Researcher: An exposed strand offers backbone hydrogen bonds, but a binder pairing with it must also accommodate the greasy and charged side chains nearby. That is the problem at this site on a ubiquitin-like domain-containing protein from Pentapetalae.

The target is: MAMYIRVKRSKTTYFIHCDPTETILDIKQKLHALIDQPINDQRLILVGTGDVLEDSKTLADQKVENDAVLALTLRKDDNQFEDVNIVRPNDFYQSRDADAGNW

The starting 91-residue minibinder is: NNADLLEGVTIIIYDEKKTATVTMKAKPKVLAKLLNEVLKLIKKYGLKLKAIEVKSPTQIDVIIELDSEEEYERADKFIMDFLKWLAEFLQ

Modeller: The binder's first strand pairs with the target, while its second helix lies against target Tyr4, Phe15 and His17. All structures and binding effects here are computed, not measured. Each mutant is compared with the template, the best design so far, and only an improvement replaces it.

Researcher: Binder Glu16 touches target Lys11, and binder Leu86 touches target His17. Does phenylalanine in place of Glu16, with glycine in place of Leu86, weaken the interaction?

Modeller: No, the predicted interaction is essentially unaffected. The pose is uncertain, so contacts cannot explain why.

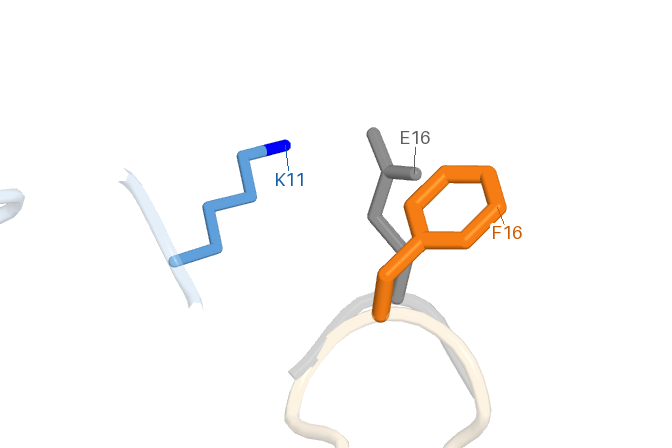
Phenylalanine (orange) in place of Glu16 (gray), overlaid on the template's pose beside target Lys11 (blue). Here and below, any dashes link polar atoms that lie close in one sampled model; the text goes by what most predictions agree on, which may be fewer bonds.

Researcher: Binder Ile11 meets target Phe15 through packing and a backbone hydrogen bond. Does valine in its place sacrifice binding strength?

Modeller: No, predicted strength improves, and valine enters the template. Both contacts persist as the pose shifts, bringing binder Glu69 against target Asn90 and binder Tyr72 against target Pro89. The smaller, strand-friendly side chain may seat more easily.

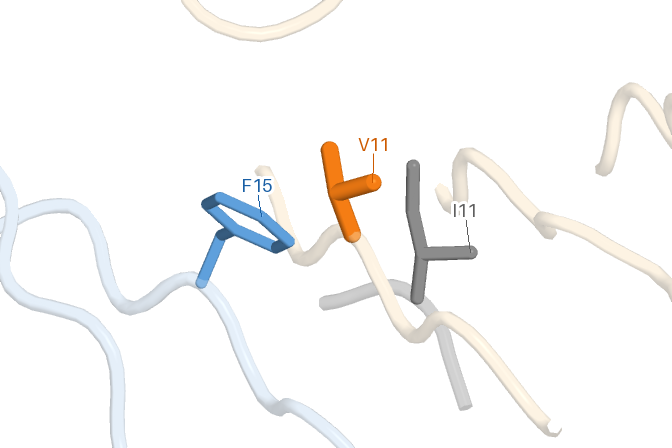
Valine in place of Ile11, beside target Phe15.

Researcher: Does lysine in place of Glu16, the loop residue against target Lys11, compromise recognition?

Modeller: Yes, predicted recognition is severely compromised, with no reliable pose. Repulsion between the lysines is a plausible cause.

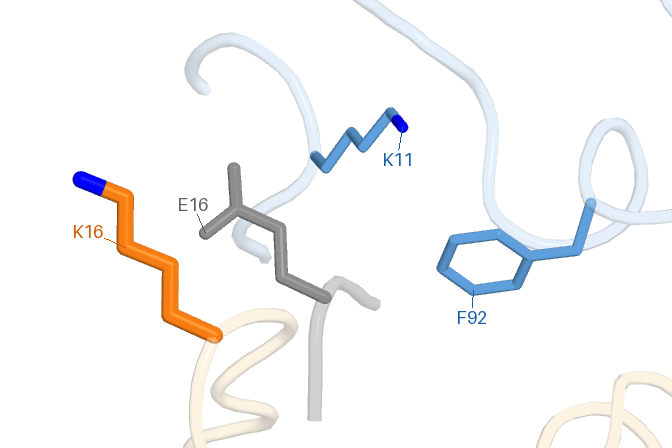
Lysine in place of Glu16, near target Lys11 and Phe92.

Researcher: Binder Asp15 bonds to target Lys11's backbone and touches Phe92; binder Tyr72 rests on target Pro89 and Tyr93. What's the effect of asparagine in place of Asp15 with aspartate in place of Tyr72?

Modeller: Strongly negative, as predicted binding goes. No dependable pose emerges, and neither swap can be blamed alone.

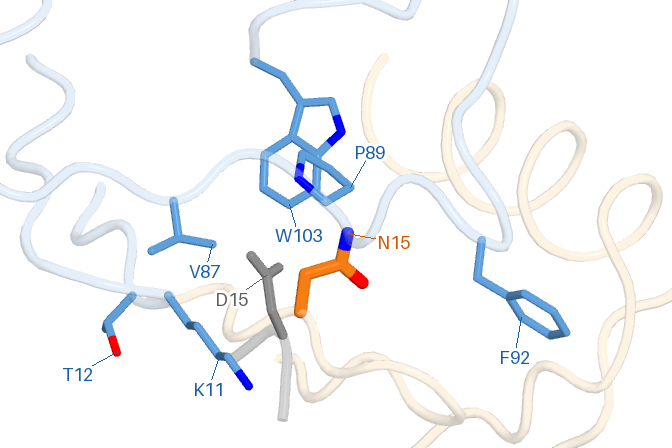
Asparagine in place of Asp15, near target Lys11, Pro89 and Phe92.

Researcher: Does phenylalanine in place of Val11, which pairs with target Phe15, weaken the interaction?

Modeller: Yes, it weakens the modelled interaction. The pairing survives, but binder Leu83 loses contact with target Phe15, suggesting that the added ring crowds the helix away.

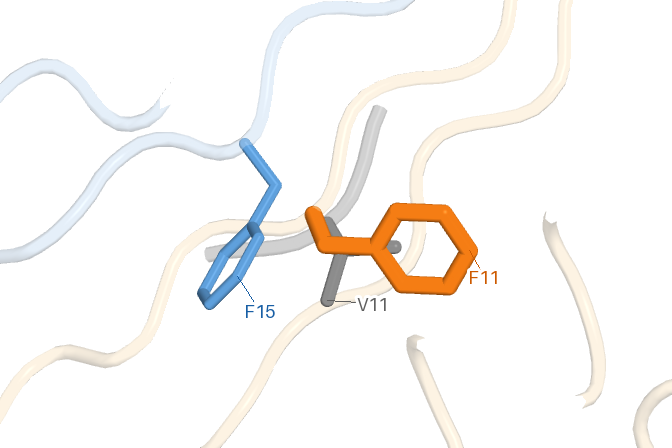
Phenylalanine in place of Val11, beside target Phe15.

Researcher: Does leucine in place of Tyr72, on the helix against target Pro89 and Tyr93, sacrifice strength?

Modeller: Yes, computed strength is sacrificed. Leucine reaches both partners, but perhaps covers them less well than a flat ring in this pose.

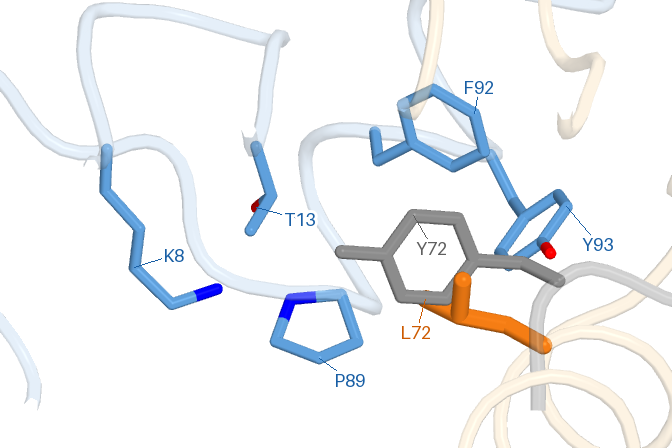
Leucine in place of Tyr72, near target Pro89 and Tyr93.

Researcher: Binder Val11 and Asp15 bond to target Phe15 and Lys11, respectively. Does tyrosine in place of Val11, with phenylalanine in place of Asp15, compromise recognition?

Modeller: Yes, modelled recognition suffers greatly, and the pose is unresolved. Crowding at position 11 could contribute, though the swaps aren't separated.

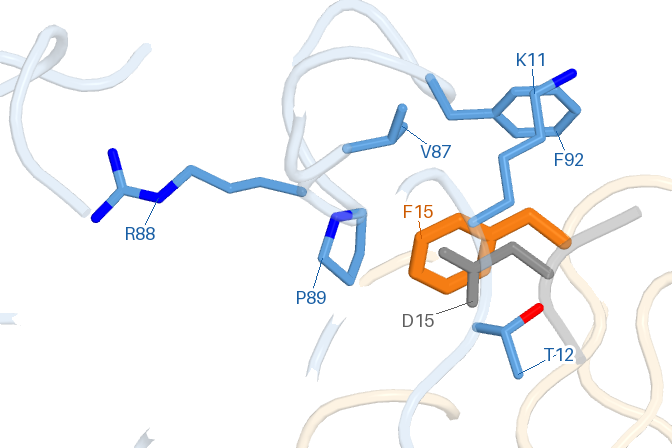
Phenylalanine in place of Asp15, near target Lys11, Arg88 and Phe92.

Researcher: Binder Ile12 lies against target Tyr14. What's the effect of phenylalanine in its place?

Modeller: Neutral, by prediction. The new residue touches target Phe15 and bonds to its backbone. Binder Tyr14 gains a hydrogen bond to target Thr12, while binder Asp15 lets go of target Lys11, so gains and losses may cancel.

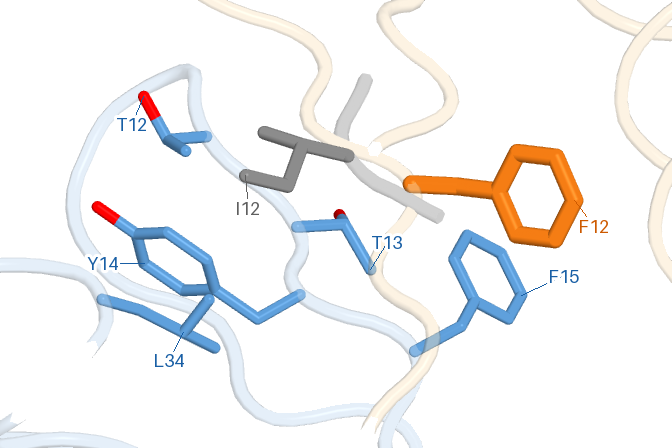
Phenylalanine in place of Ile12, near target Tyr14 and Phe15.

Researcher: Binder Glu16 touches target Lys11, and binder Leu66 grazes target Tyr93. Does arginine in place of Glu16, with isoleucine in place of Leu66, weaken the interaction?

Modeller: Yes, the predicted interaction weakens, without a trustworthy pose. Positive charge at position 16 is again suspect, though isoleucine may contribute.

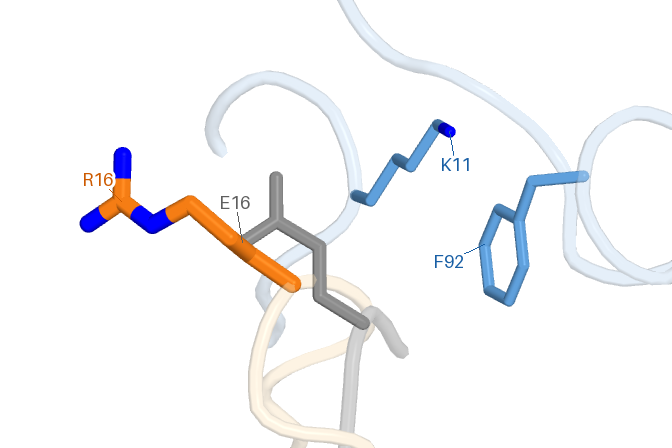
Arginine in place of Glu16, near target Lys11 and Phe92.

Researcher: Does alanine in place of Ile79, a helix residue pressed against target Phe15, sacrifice strength?

Modeller: No, predicted strength improves greatly, and alanine joins the template. It still touches Phe15, but the pose shifts: binder Asp15 and Glu69 form salt bridges with target Arg88, and binder Leu6 reaches target His17. The contacts of Glu69 and Tyr72 with target Asn90 and Pro89 disappear. Less bulk probably lets the helix settle better.

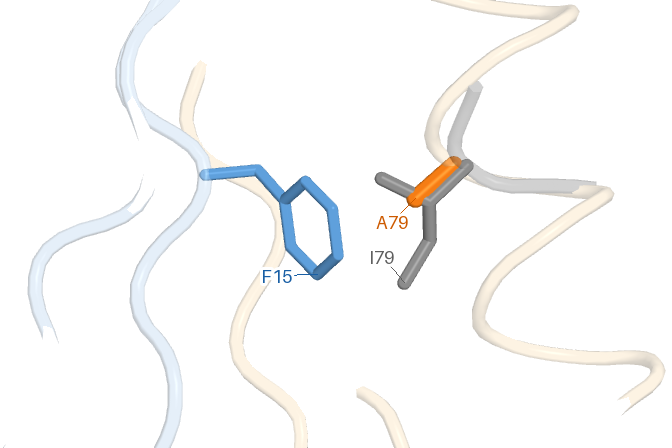
Alanine in place of Ile79 beside target Phe15, with the earlier binder overlaid on the new pose.

Researcher: Binder Tyr72 now rests on target Arg88. Does leucine in its place compromise recognition here?

Modeller: No, computed recognition is about the same. Leucine keeps that contact, although salt bridges from binder Glu69 and Asp76 to target Arg88 and Arg6 are lost. The ring seems to matter less in this pose.

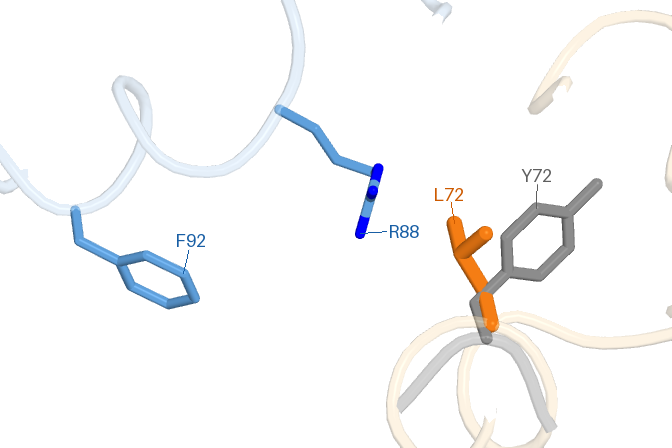
Leucine in place of Tyr72, near target Arg88 and Phe92.

Researcher: Binder Val11 and Ala79 both touch target Phe15. What's the effect of methionine and leucine in their respective places?

Modeller: Sharply negative in the prediction, with no credible pose. Both add bulk, so together they may overfill the space around that ring.

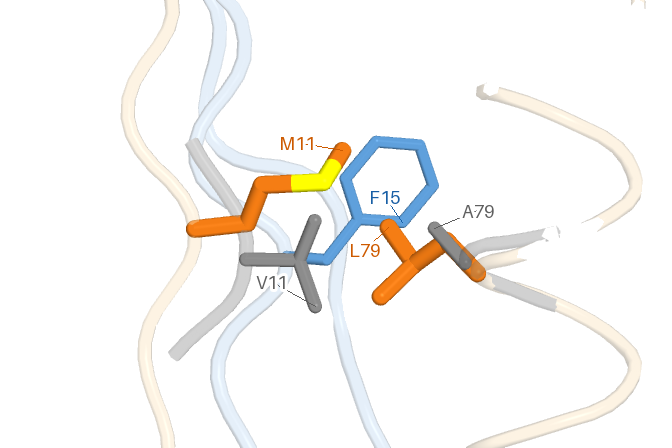
Methionine in place of Val11 and leucine in place of Ala79, overlaid on the template's pose beside target Phe15.

Researcher: Binder Val11 pairs with target Phe15, and binder Asp15 holds target Lys11 and Arg88. Does asparagine in place of Val11, with tryptophan in place of Asp15, weaken the interaction?

Modeller: Yes, the modelled interaction weakens. Both keep their backbone bonds, and tryptophan adds target Pro89, Phe92 and Tyr93. However, the Arg88 salt bridges vanish, and binder Leu6 and Val9 lose their hold on target His17. The extra packing apparently cannot compensate.

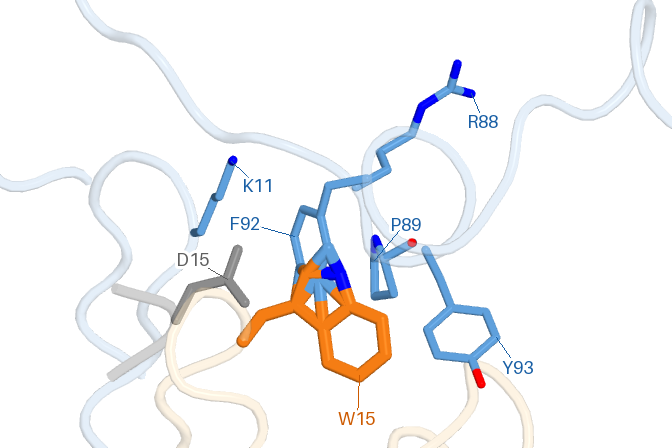
Tryptophan in place of Asp15, near target Lys11, Arg88, Pro89, Phe92 and Tyr93.

Researcher: Binder Tyr14 lies on target Thr12, and binder Met80 brushes target Tyr4 and Arg6. Does aspartate in place of Tyr14, with lysine in place of Met80, sacrifice strength?

Modeller: No, computed strength improves, and the template takes both. Aspartate only skims target Lys11 and Thr12. Lysine packs against target Tyr4 and Phe15, though near positive Arg6, which loses its bridge to binder Asp76. Lysine's long hydrocarbon stem or aspartate's charge near Lys11 might be responsible.

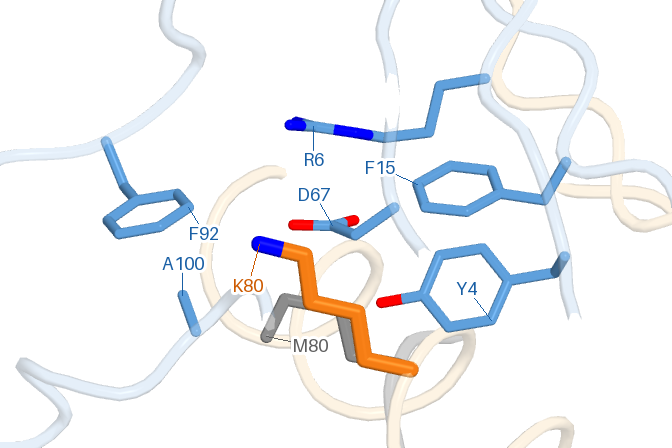
Lysine in place of Met80, near target Tyr4, Arg6 and Phe15.

Researcher: Does serine in place of Ile12, against target Tyr14, compromise recognition?

Modeller: Yes, predicted recognition is compromised. The contact remains, and binder Tyr72 gains target Phe92, but small, polar serine probably covers the Tyr14 ring less well than a hydrophobic side chain.

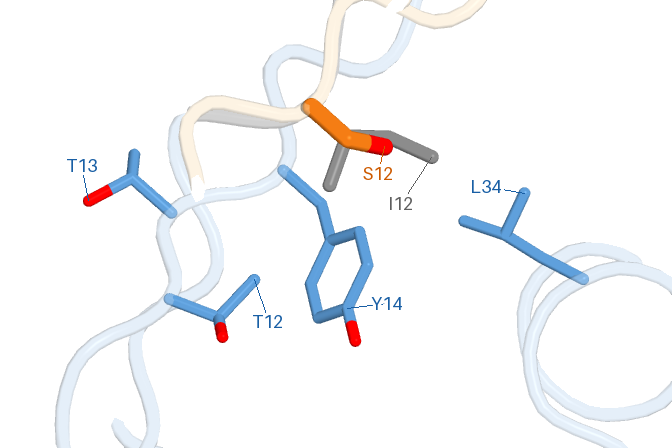
Serine in place of Ile12, near target Tyr14 and Leu34.

Researcher: Binder Leu83 touches target Tyr4, Phe15 and His17; binder Gln91 grazes target Met1. What's the effect of tryptophan in place of Leu83 with leucine in place of Gln91?

Modeller: Strongly negative for predicted binding. Tryptophan adds target Ile16, while leucine finds no steady partner. Binder Leu6, Lys80 and Ala87 lose target His17, Phe15 and Ala2, respectively, so the large ring may wedge the surfaces apart.

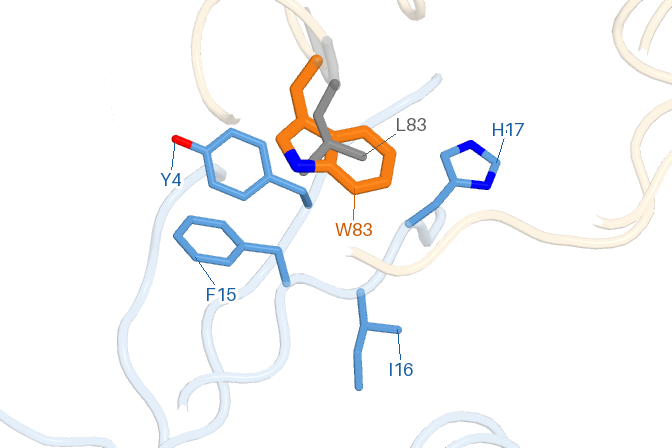
Tryptophan in place of Leu83, near target Tyr4, Phe15, Ile16 and His17.

Researcher: Does proline in place of Glu73, a helix residue without lasting target contact, weaken the interaction?

Modeller: No, the computed interaction is essentially unaffected. Proline just brushes target Tyr93. It often disrupts helices, but may be tolerated this early in one.

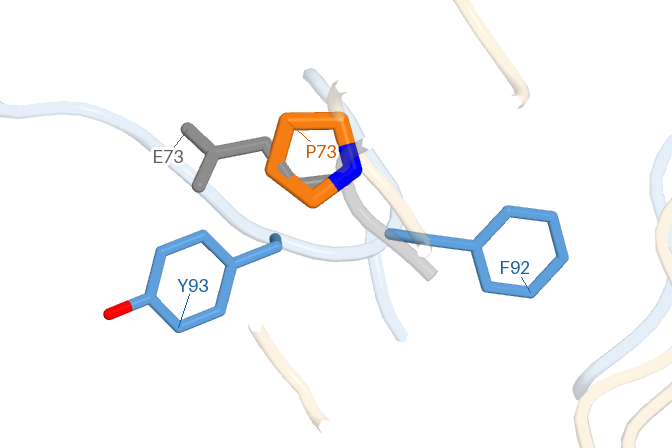
Proline in place of Glu73, near target Phe92 and Tyr93.

Researcher: Binder Val9 bonds to target His17's backbone; binder Ile13 bonds to target Thr13 and touches Phe15. Does serine in place of Val9, with glutamine in place of Ile13, sacrifice strength?

Modeller: Yes, much predicted strength is sacrificed. Glutamine keeps its partners, but serine loses the backbone bond. The shifted pose gains some packing elsewhere, yet drops the target Arg88 bridges and binder Leu6's contact. These polar residues may support the strand less well.

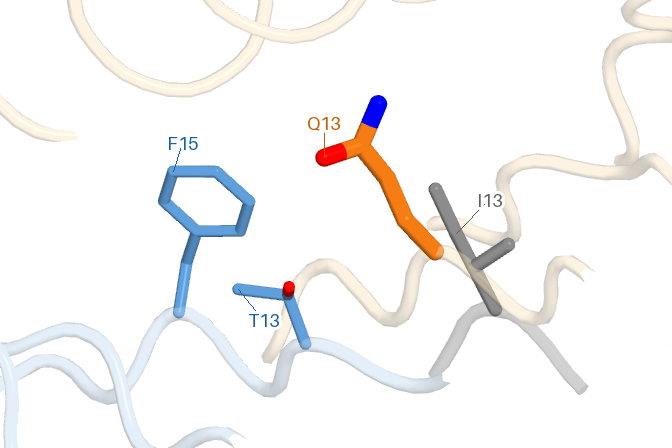
Glutamine in place of Ile13, near target Thr13 and Phe15.

Researcher: Binder Ile13 meets target Thr13 and Phe15, while binder Glu16 now grazes target Lys11. Does tyrosine in place of Ile13, with glutamine in place of Glu16, compromise recognition?

Modeller: Yes, modelled recognition is badly compromised. Glutamine still grazes Lys11, and tyrosine keeps the backbone bond but leaves Phe15. Despite new contacts elsewhere, the target Arg88 bridges and binder Leu6's contact go. Tyrosine may fit poorly, though its effect isn't isolated.

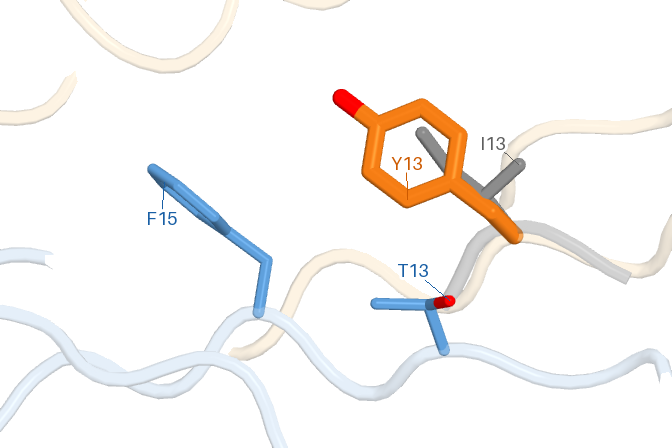
Tyrosine in place of Ile13, near target Thr13 and Phe15.

Researcher: Which design ranks highest overall?

Modeller: The template carrying Val11, Asp14, Ala79 and Lys80. It is predicted to bind far better than the start, with a confidently modelled interface.

Its sequence is: NNADLLEGVTVIIDDEKKTATVTMKAKPKVLAKLLNEVLKLIKKYGLKLKAIEVKSPTQIDVIIELDSEEEYERADKFAKDFLKWLAEFLQ

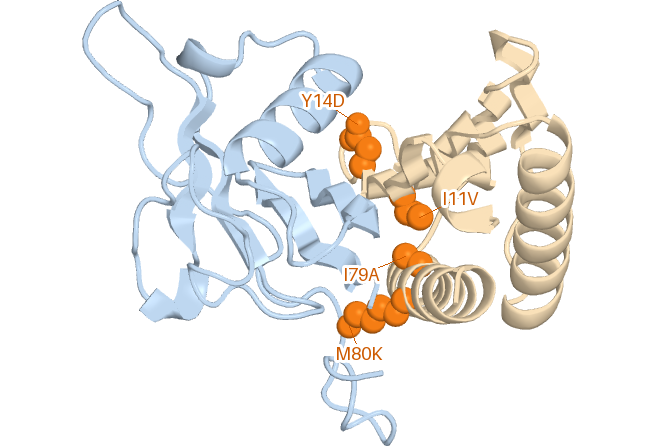
The final complex, with the target pale blue, the binder pale orange and the changed side chains as orange spheres.

Researcher: What does this target want from a binder?

Modeller: The predictions favor backbone pairing from binder positions 9, 11, 13 and 15 to target His17, Phe15, Thr13 and Lys11. Around target Phe15 they favor compact side chains, valine at 11 and especially alanine at 79, while position 12 does best with a sizeable hydrophobic one.

Less certainly, since the evidence comes from paired swaps, they favor valine at 9, isoleucine at 13, leucine at 83, aspartate at 15 facing target Arg88, and Asp14 together with Lys80. They disfavor extra bulk around target Phe15, positive charge at binder position 16, and polar replacements for the strand's branched hydrophobic residues.